The target was thioredoxin from Acinetobacter.

Target sequence: MSSQILNLSTDSFDQYVSKDSNIVLLDIWAEWCGPCKQLSPILDEVAELYLDEVKVYKVNADQNQDITEKLKVRGLPTLLVMVNGEEKERILGLTSKTRICQVLDQHLEG

Starting minibinder sequence: QERLERMREILKKIKDPAEFFLEMLERAKSDMGAEELGKILAKRVNRKFKLSEEEKEKLIKRLEEEYEKEENEERKEVIKSAIEELQ

Predicted structure:
């Protein structure tokens, strides 16, 4: 099953992340990153579970170094919880569906 | 992305908490434990509809009916867990 998660670029980042009032879960990844590939199907499921509450997007770190520098991403994968264009939390490294859902719920409940 | 946007529009139009729960359960393709999924879905319904205690009781009753109808053991456990979370 192919992913429905949109990859953002420098040109589209502000539209989807900075100027959107929804909670955004942002996955910073790269082709050489094995754990990133393991995380991708987990994110597909998270996107479905939070479909009406959270928008999930990806950013390829090798193709968008200006974004990763701005966000000060130091390792991959990195998940960022963004609200109104502001980072509220980040998760470093491969993580479970349960952990991601707990983090999202925390920010959705207040 | 286009599929996700269409589904967001559909979910926004669901006004009944039980229908929303069942739609989300149908879409869940998660292999996380049934207990955790049930808790997540219950929290989502509660957040979306800001359920009063009366509305929670009505939802629980409807979910008990769905539990009795459900033939899939894993889905039954999800429904049971959601009922417990709403209580």

The structures and binding effects described here, however plausible, were computed rather than measured.

The first step made the binder changes L4→Q and L11→V in helix 1, and predicted binding stayed about the same. The binder's L4 had rested against target Q4 and L51, which the glutamine only grazed, while position 11 traded target L51 for D52. A new salt bridge from binder R27 to target E48 may have offset the lost packing. The starting design remained the current lead.

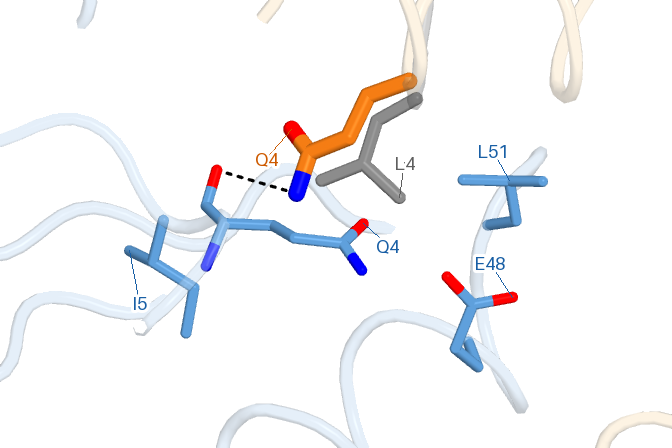
Binder L4→Q near target Q4, I5, E48 and L51, with the old side chain gray, the new one orange and target residues blue. These views use one predicted model apiece and draw its polar contacts as dashes; the description keeps to bonds found in a majority of the models.

E5→G in helix 1 and K43→L in helix 3 gave a poorer predicted binder and were dropped. Faint contacts with target K55 and E109 disappeared, and binder L4 came away from target Q4. Glycine may have loosened the helix, or leucine may have suited the acidic surface less than lysine.

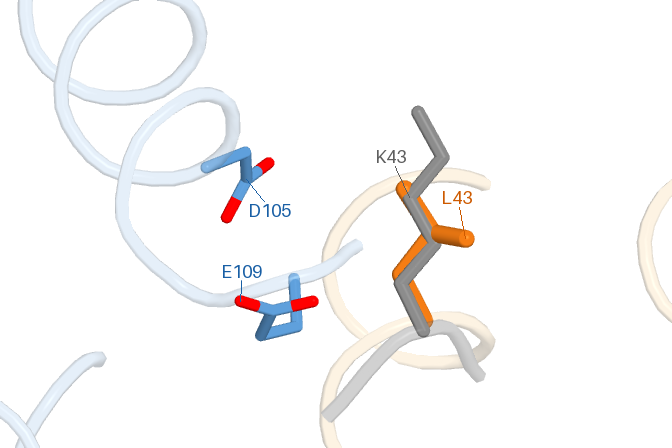
Binder K43→L beside target D105 and E109.

K48→R, in helix 3, left the modelled interaction essentially unchanged. Arginine made the same salt bridge to target D52 as lysine, suggesting that either positive side chain would serve. The current lead kept its lysine.

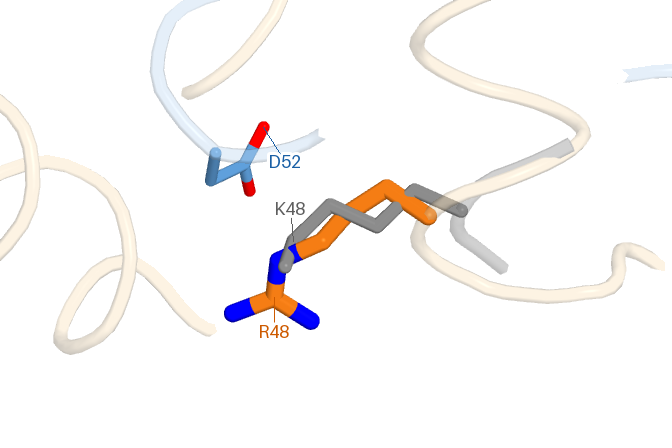
Binder K48→R beside target D52.

With E9→K in helix 1, the design was predicted to bind about as well as before. Neither side chain had a lasting contact with the target, which probably explained why reversing the charge mattered so little. The change was not kept.

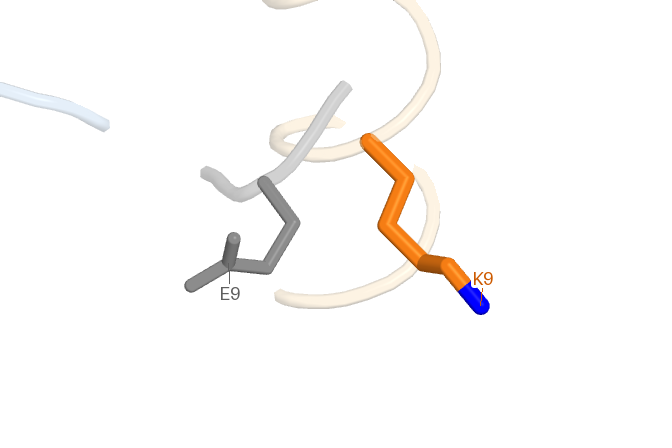
Binder E9→K, with no target residue close enough to draw.

The next step combined Q1→Y, S30→D, K43→E and K48→R, and the modelled interaction got weaker. The variant could not be placed reliably on the target. In the current lead, Q1 hydrogen-bonded to target Q4, and K43 lay near target D105 and E109, where a glutamate might be repelled. Only K48→R had been tried alone, so the cause stayed open.

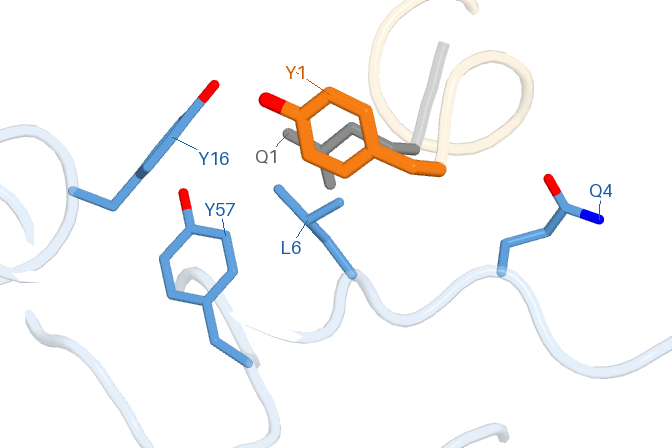
Binder Q1→Y with target Q4, L6, Y16 and Y57.

L11→V, together with R27→M, A28→I and K29→L in helix 2, produced a better predicted binder. The binder's I28 settled against target L49, which alanine had hardly reached, and its V11 touched both target L51 and D52. Binder M27 and L29 made no stable contacts, and Q1 lost its hydrogen bonds to target Q4. Better cover of the hydrophobic L49 was a plausible reason, though no change was isolated. All four entered the current lead.

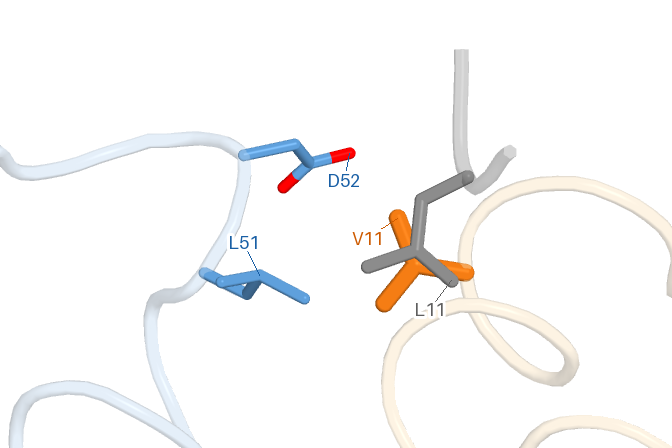
Binder L11→V beside target L51 and D52.

A variant carrying Q1→M, E2→F, R47→V and K48→R was predicted to bind far worse. It had no dependable pose. Of the replaced residues, only R47 in helix 3 had been firmly engaged, forming salt bridges with target E53 and D105 and lying against L108. Valine could not supply that charge or reach, making it the likeliest cause.

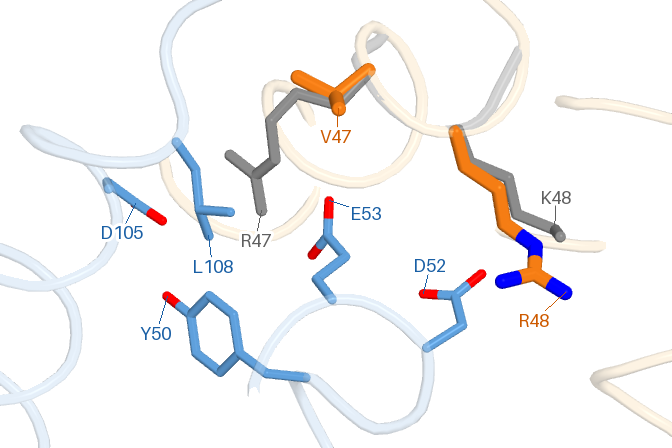
Binder R47→V and K48→R, laid onto the earlier pose, with target Y50, D52, E53, D105 and L108.

R3→V alone, in helix 1, weakened the modelled interaction. The arginine had touched target M1 and formed a salt bridge with target E48, whereas valine only brushed target Q4. Binder Q1 and R8 regained hydrogen bonds to the target backbone, but these apparently did not make up for the arginine.

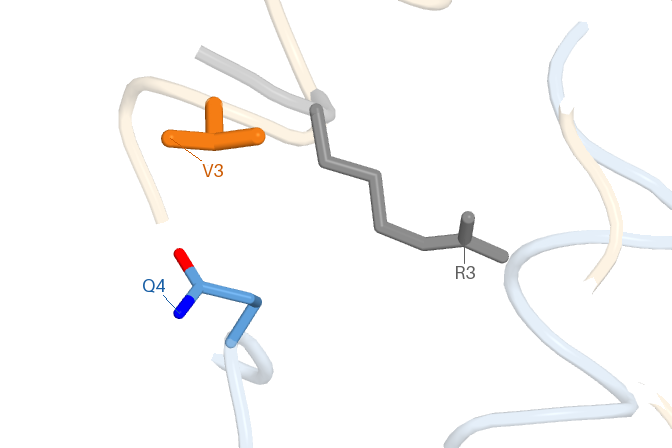
Binder R3→V near target Q4, with the old binder laid onto the new pose.

Pairing M32→L, in the loop after helix 2, with I40→D in helix 3 made a far poorer predicted binder. No reliable complex emerged. Binder M32 had leaned on target K97, and I40 on target C101. Burying a negative charge in place of isoleucine was probably costly, although the loop change could have contributed.

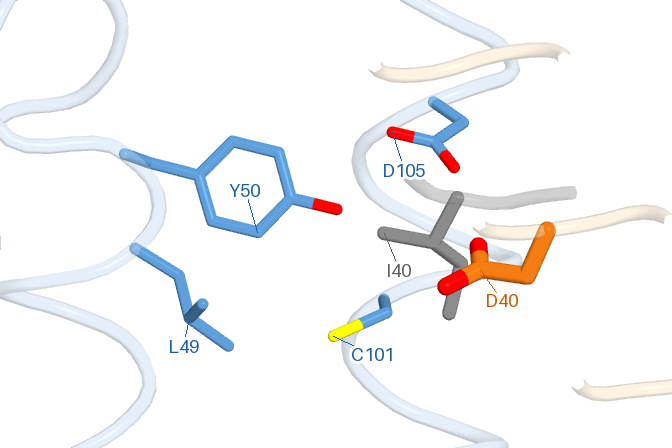
Binder I40→D among target L49, Y50, C101 and D105.

With I40→T on its own, the design was predicted to bind worse. Threonine contacted target L49 instead of C101, and binder K43 moved against target D105. A smaller, more polar side chain seemed a poor match for this largely hydrophobic patch, and the current lead stood.

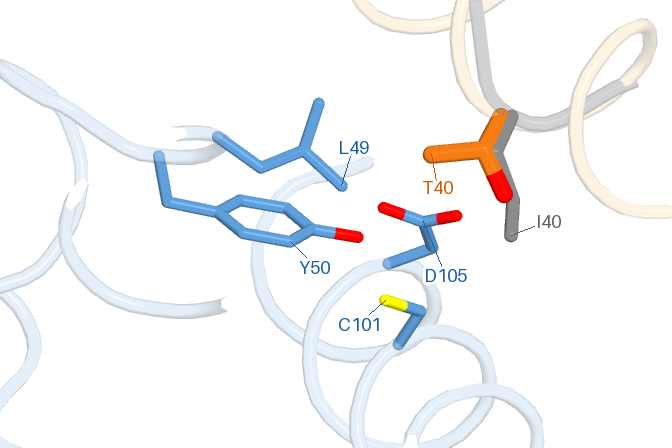
Binder I40→T among target L49, Y50, C101 and D105.

After M7→I, M32→Q, I40→L and R44→W, the modelled interaction got much weaker. The new contacts could not be determined with confidence. Binder M7, M32 and I40 had rested on target E48, K97 and C101, respectively. Binder R44, in helix 3, had hydrogen-bonded to the backbone of target L49 and paired with D52 and E53. Tryptophan could not replace those salt bridges, though its share of the loss was unknown.

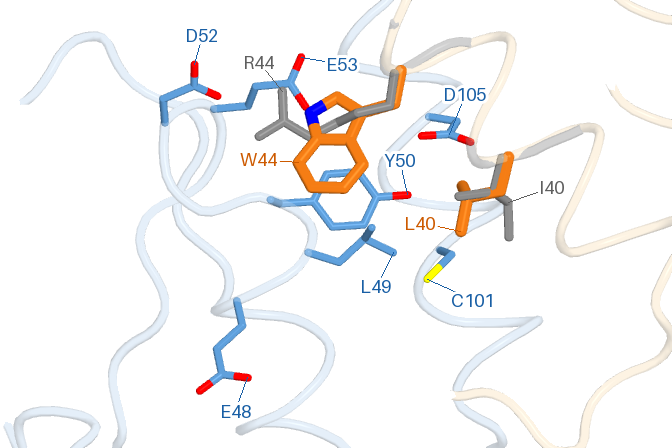
Binder R44→W and I40→L, laid onto the earlier pose, with target E48, L49, Y50, D52, E53, C101 and D105.

The single change I40→W gave a far better predicted binder. Where isoleucine had touched target C101, tryptophan lay against target L49 and Y50 and formed hydrogen bonds with Y50 and D105. Its broad ring and polar NH appeared to suit a hydrophobic patch with a polar rim. Elsewhere, binder R3 switched its salt bridge from target E48 to E45, and binder D31 no longer sat close to the like-charged E45. This became the current lead.

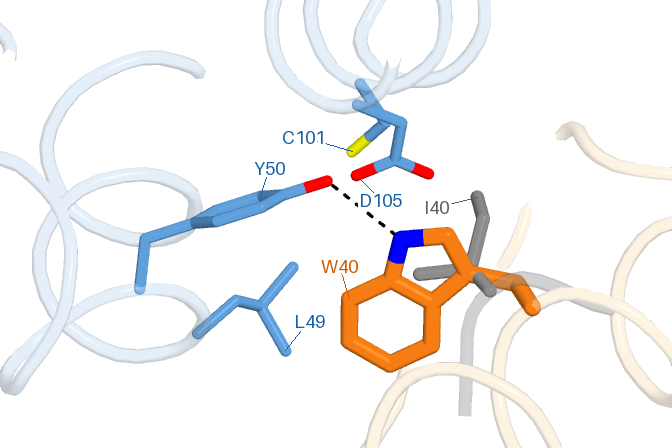
Binder I40→W among target L49, Y50, C101 and D105.

I28→A with W40→V greatly weakened the modelled interaction. Alanine scarcely reached target L49, valine met target C101 without the tryptophan's hydrogen bonds, and the binder shifted. Both changes removed bulk around L49, consistent with that surface needing larger side chains.

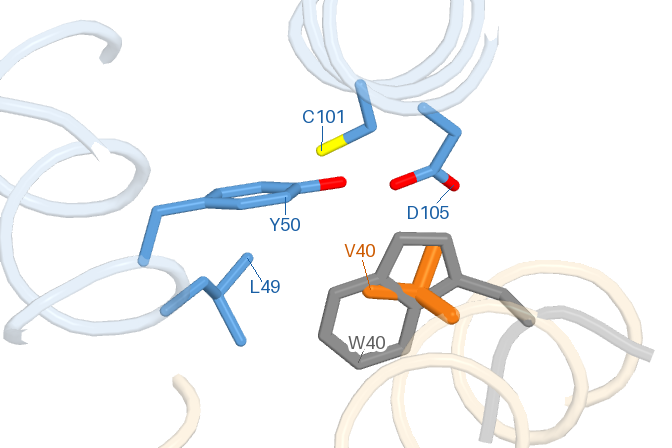
Binder W40→V among target L49, Y50, C101 and D105.

The design with K12→L in helix 1 and K48→D in helix 3 was predicted to bind much worse. Position 12 still touched target L51, but position 48 exchanged a salt bridge with target D52 for a negative charge near target E53. Binder I28 also lost its hold on target L49. Repulsion from the acidic loop was the most plausible explanation.

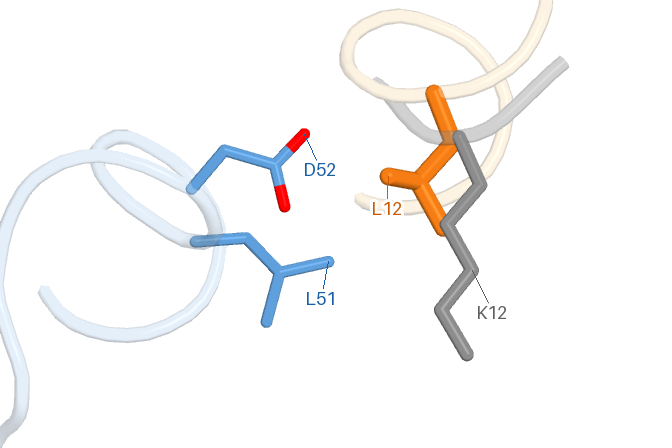
Binder K12→L beside target L51 and D52.

I28→K yielded a much poorer predicted binder. Isoleucine had covered target L49, while lysine found no steady partner. Binder L29 moved onto L49, and binder L4 left target D44 and E45. As a lone change, this argued for a nonpolar side chain at position 28.

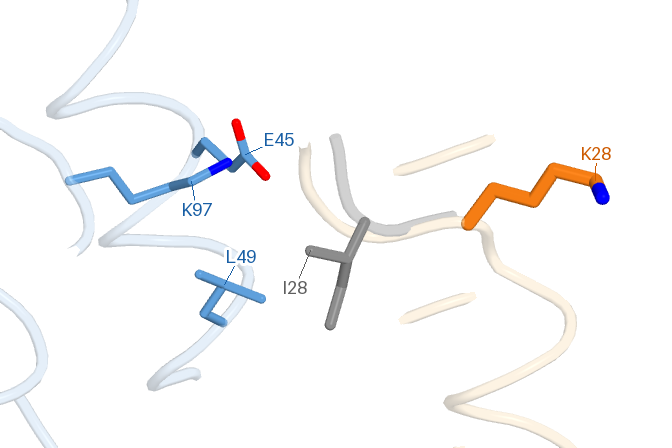
Binder I28→K with target E45, L49 and K97.

R3→Y, M32→Q, E36→N and K43→H came next, and the modelled interaction became far weaker. Binder Y3 touched target E45 without the former salt bridge, Q32 kept target T98 but lost C101, and the shorter N36 gave up a hydrogen bond to target Q102. A new hydrogen bond from binder H43 to target E109 seemed too little to compensate.

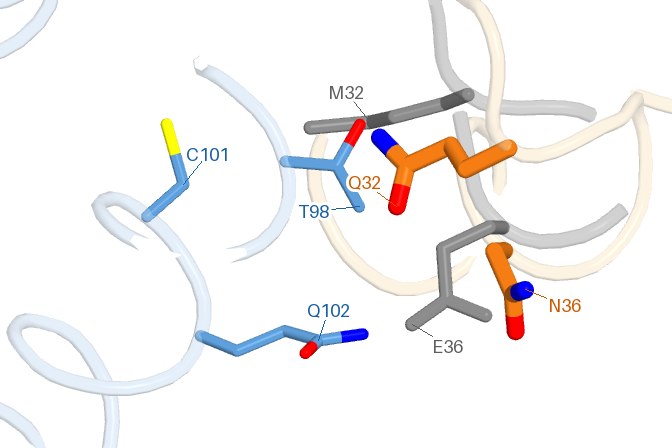
Binder M32→Q and E36→N with target T98, C101 and Q102.

S30→N and D31→N, at the end of helix 2, left the design predicted to bind far worse. Binder D31 had hydrogen-bonded to target T98 and the backbone of K97. The asparagine still bonded to K97 but turned toward target E45 and L49 as the pose shifted, while position 30 lost its faint contact with K97. The aspartate may have anchored the binder at the start of that target helix.

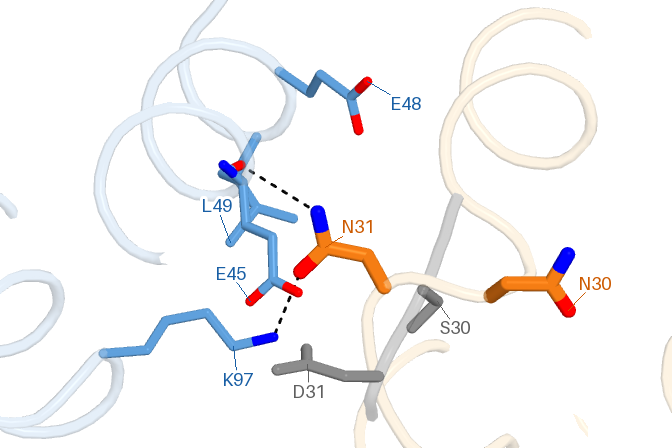
Binder D31→N and S30→N with target E45, E48, L49 and K97, the old binder laid onto the new pose.

Combining M32→Q and R47→T made a far poorer predicted binder. Its placement was too uncertain to read contacts from. In the current lead, M32 lay against target T98 and C101, and R47 bridged target E53 and D105. Threonine was presumably too short and lacked the needed charge, but the two changes were not separated.

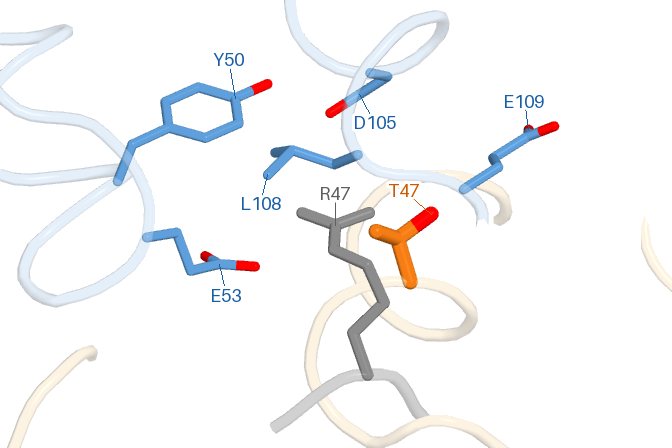
Binder R47→T with target Y50, E53, D105, L108 and E109.

With E5→L and I28→L, the modelled interaction got stronger. Binder L5 reached target M1, where the glutamate had made no lasting contact, and binder L28 preserved the packing against target L49. Binder Q1 gained a hydrogen bond to the backbone of target M1, although binder R8 lost one to target Q4 and binder R3 approached the like-charged target K97. Either added hydrophobic contact or a better fit at position 28 could have helped. Both changes were kept.

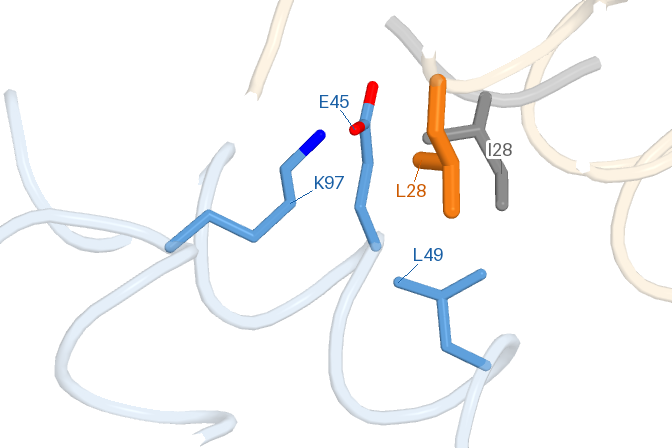
Binder I28→L with target E45, L49 and K97.

That design was the best overall and was predicted to bind far better than the start, with a confidently modelled interface. It carried E5→L, L11→V, R27→M, A28→L, K29→L and I40→W.

Final sequence: QERLLRMREIVKKIKDPAEFFLEMLEMLLSDMGAEELGKWLAKRVNRKFKLSEEEKEKLIKRLEEEYEKEENEERKEVIKSAIEELQ

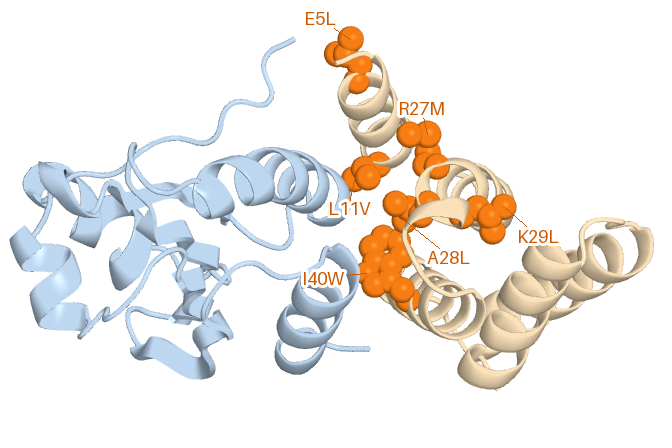
The final complex, with the target pale blue, the binder pale orange and side chains that differ from the start as orange spheres.

Overall, the predictions favored hydrophobic cover of target L49, Y50 and C101, bordered by positive charges facing the surrounding acids. The clearest binder preferences were tryptophan at 40, which both packed and hydrogen-bonded, and leucine or isoleucine at 28. Binder M7, M24 and M32 completed that cover, while L4 and L5 extended the contact along helix 1. Arginines at binder positions 3, 8, 44 and 47 paired with target E45, E48, E53 and D105, and either lysine or arginine served at binder position 48. The predictions disfavored threonine at 40, lysine at 28 and valine at 3. On the less direct evidence of combined changes, they also favored keeping the binder's D31, M32, R44 and R47, and avoiding acidic side chains at its positions 40, 43 and 48.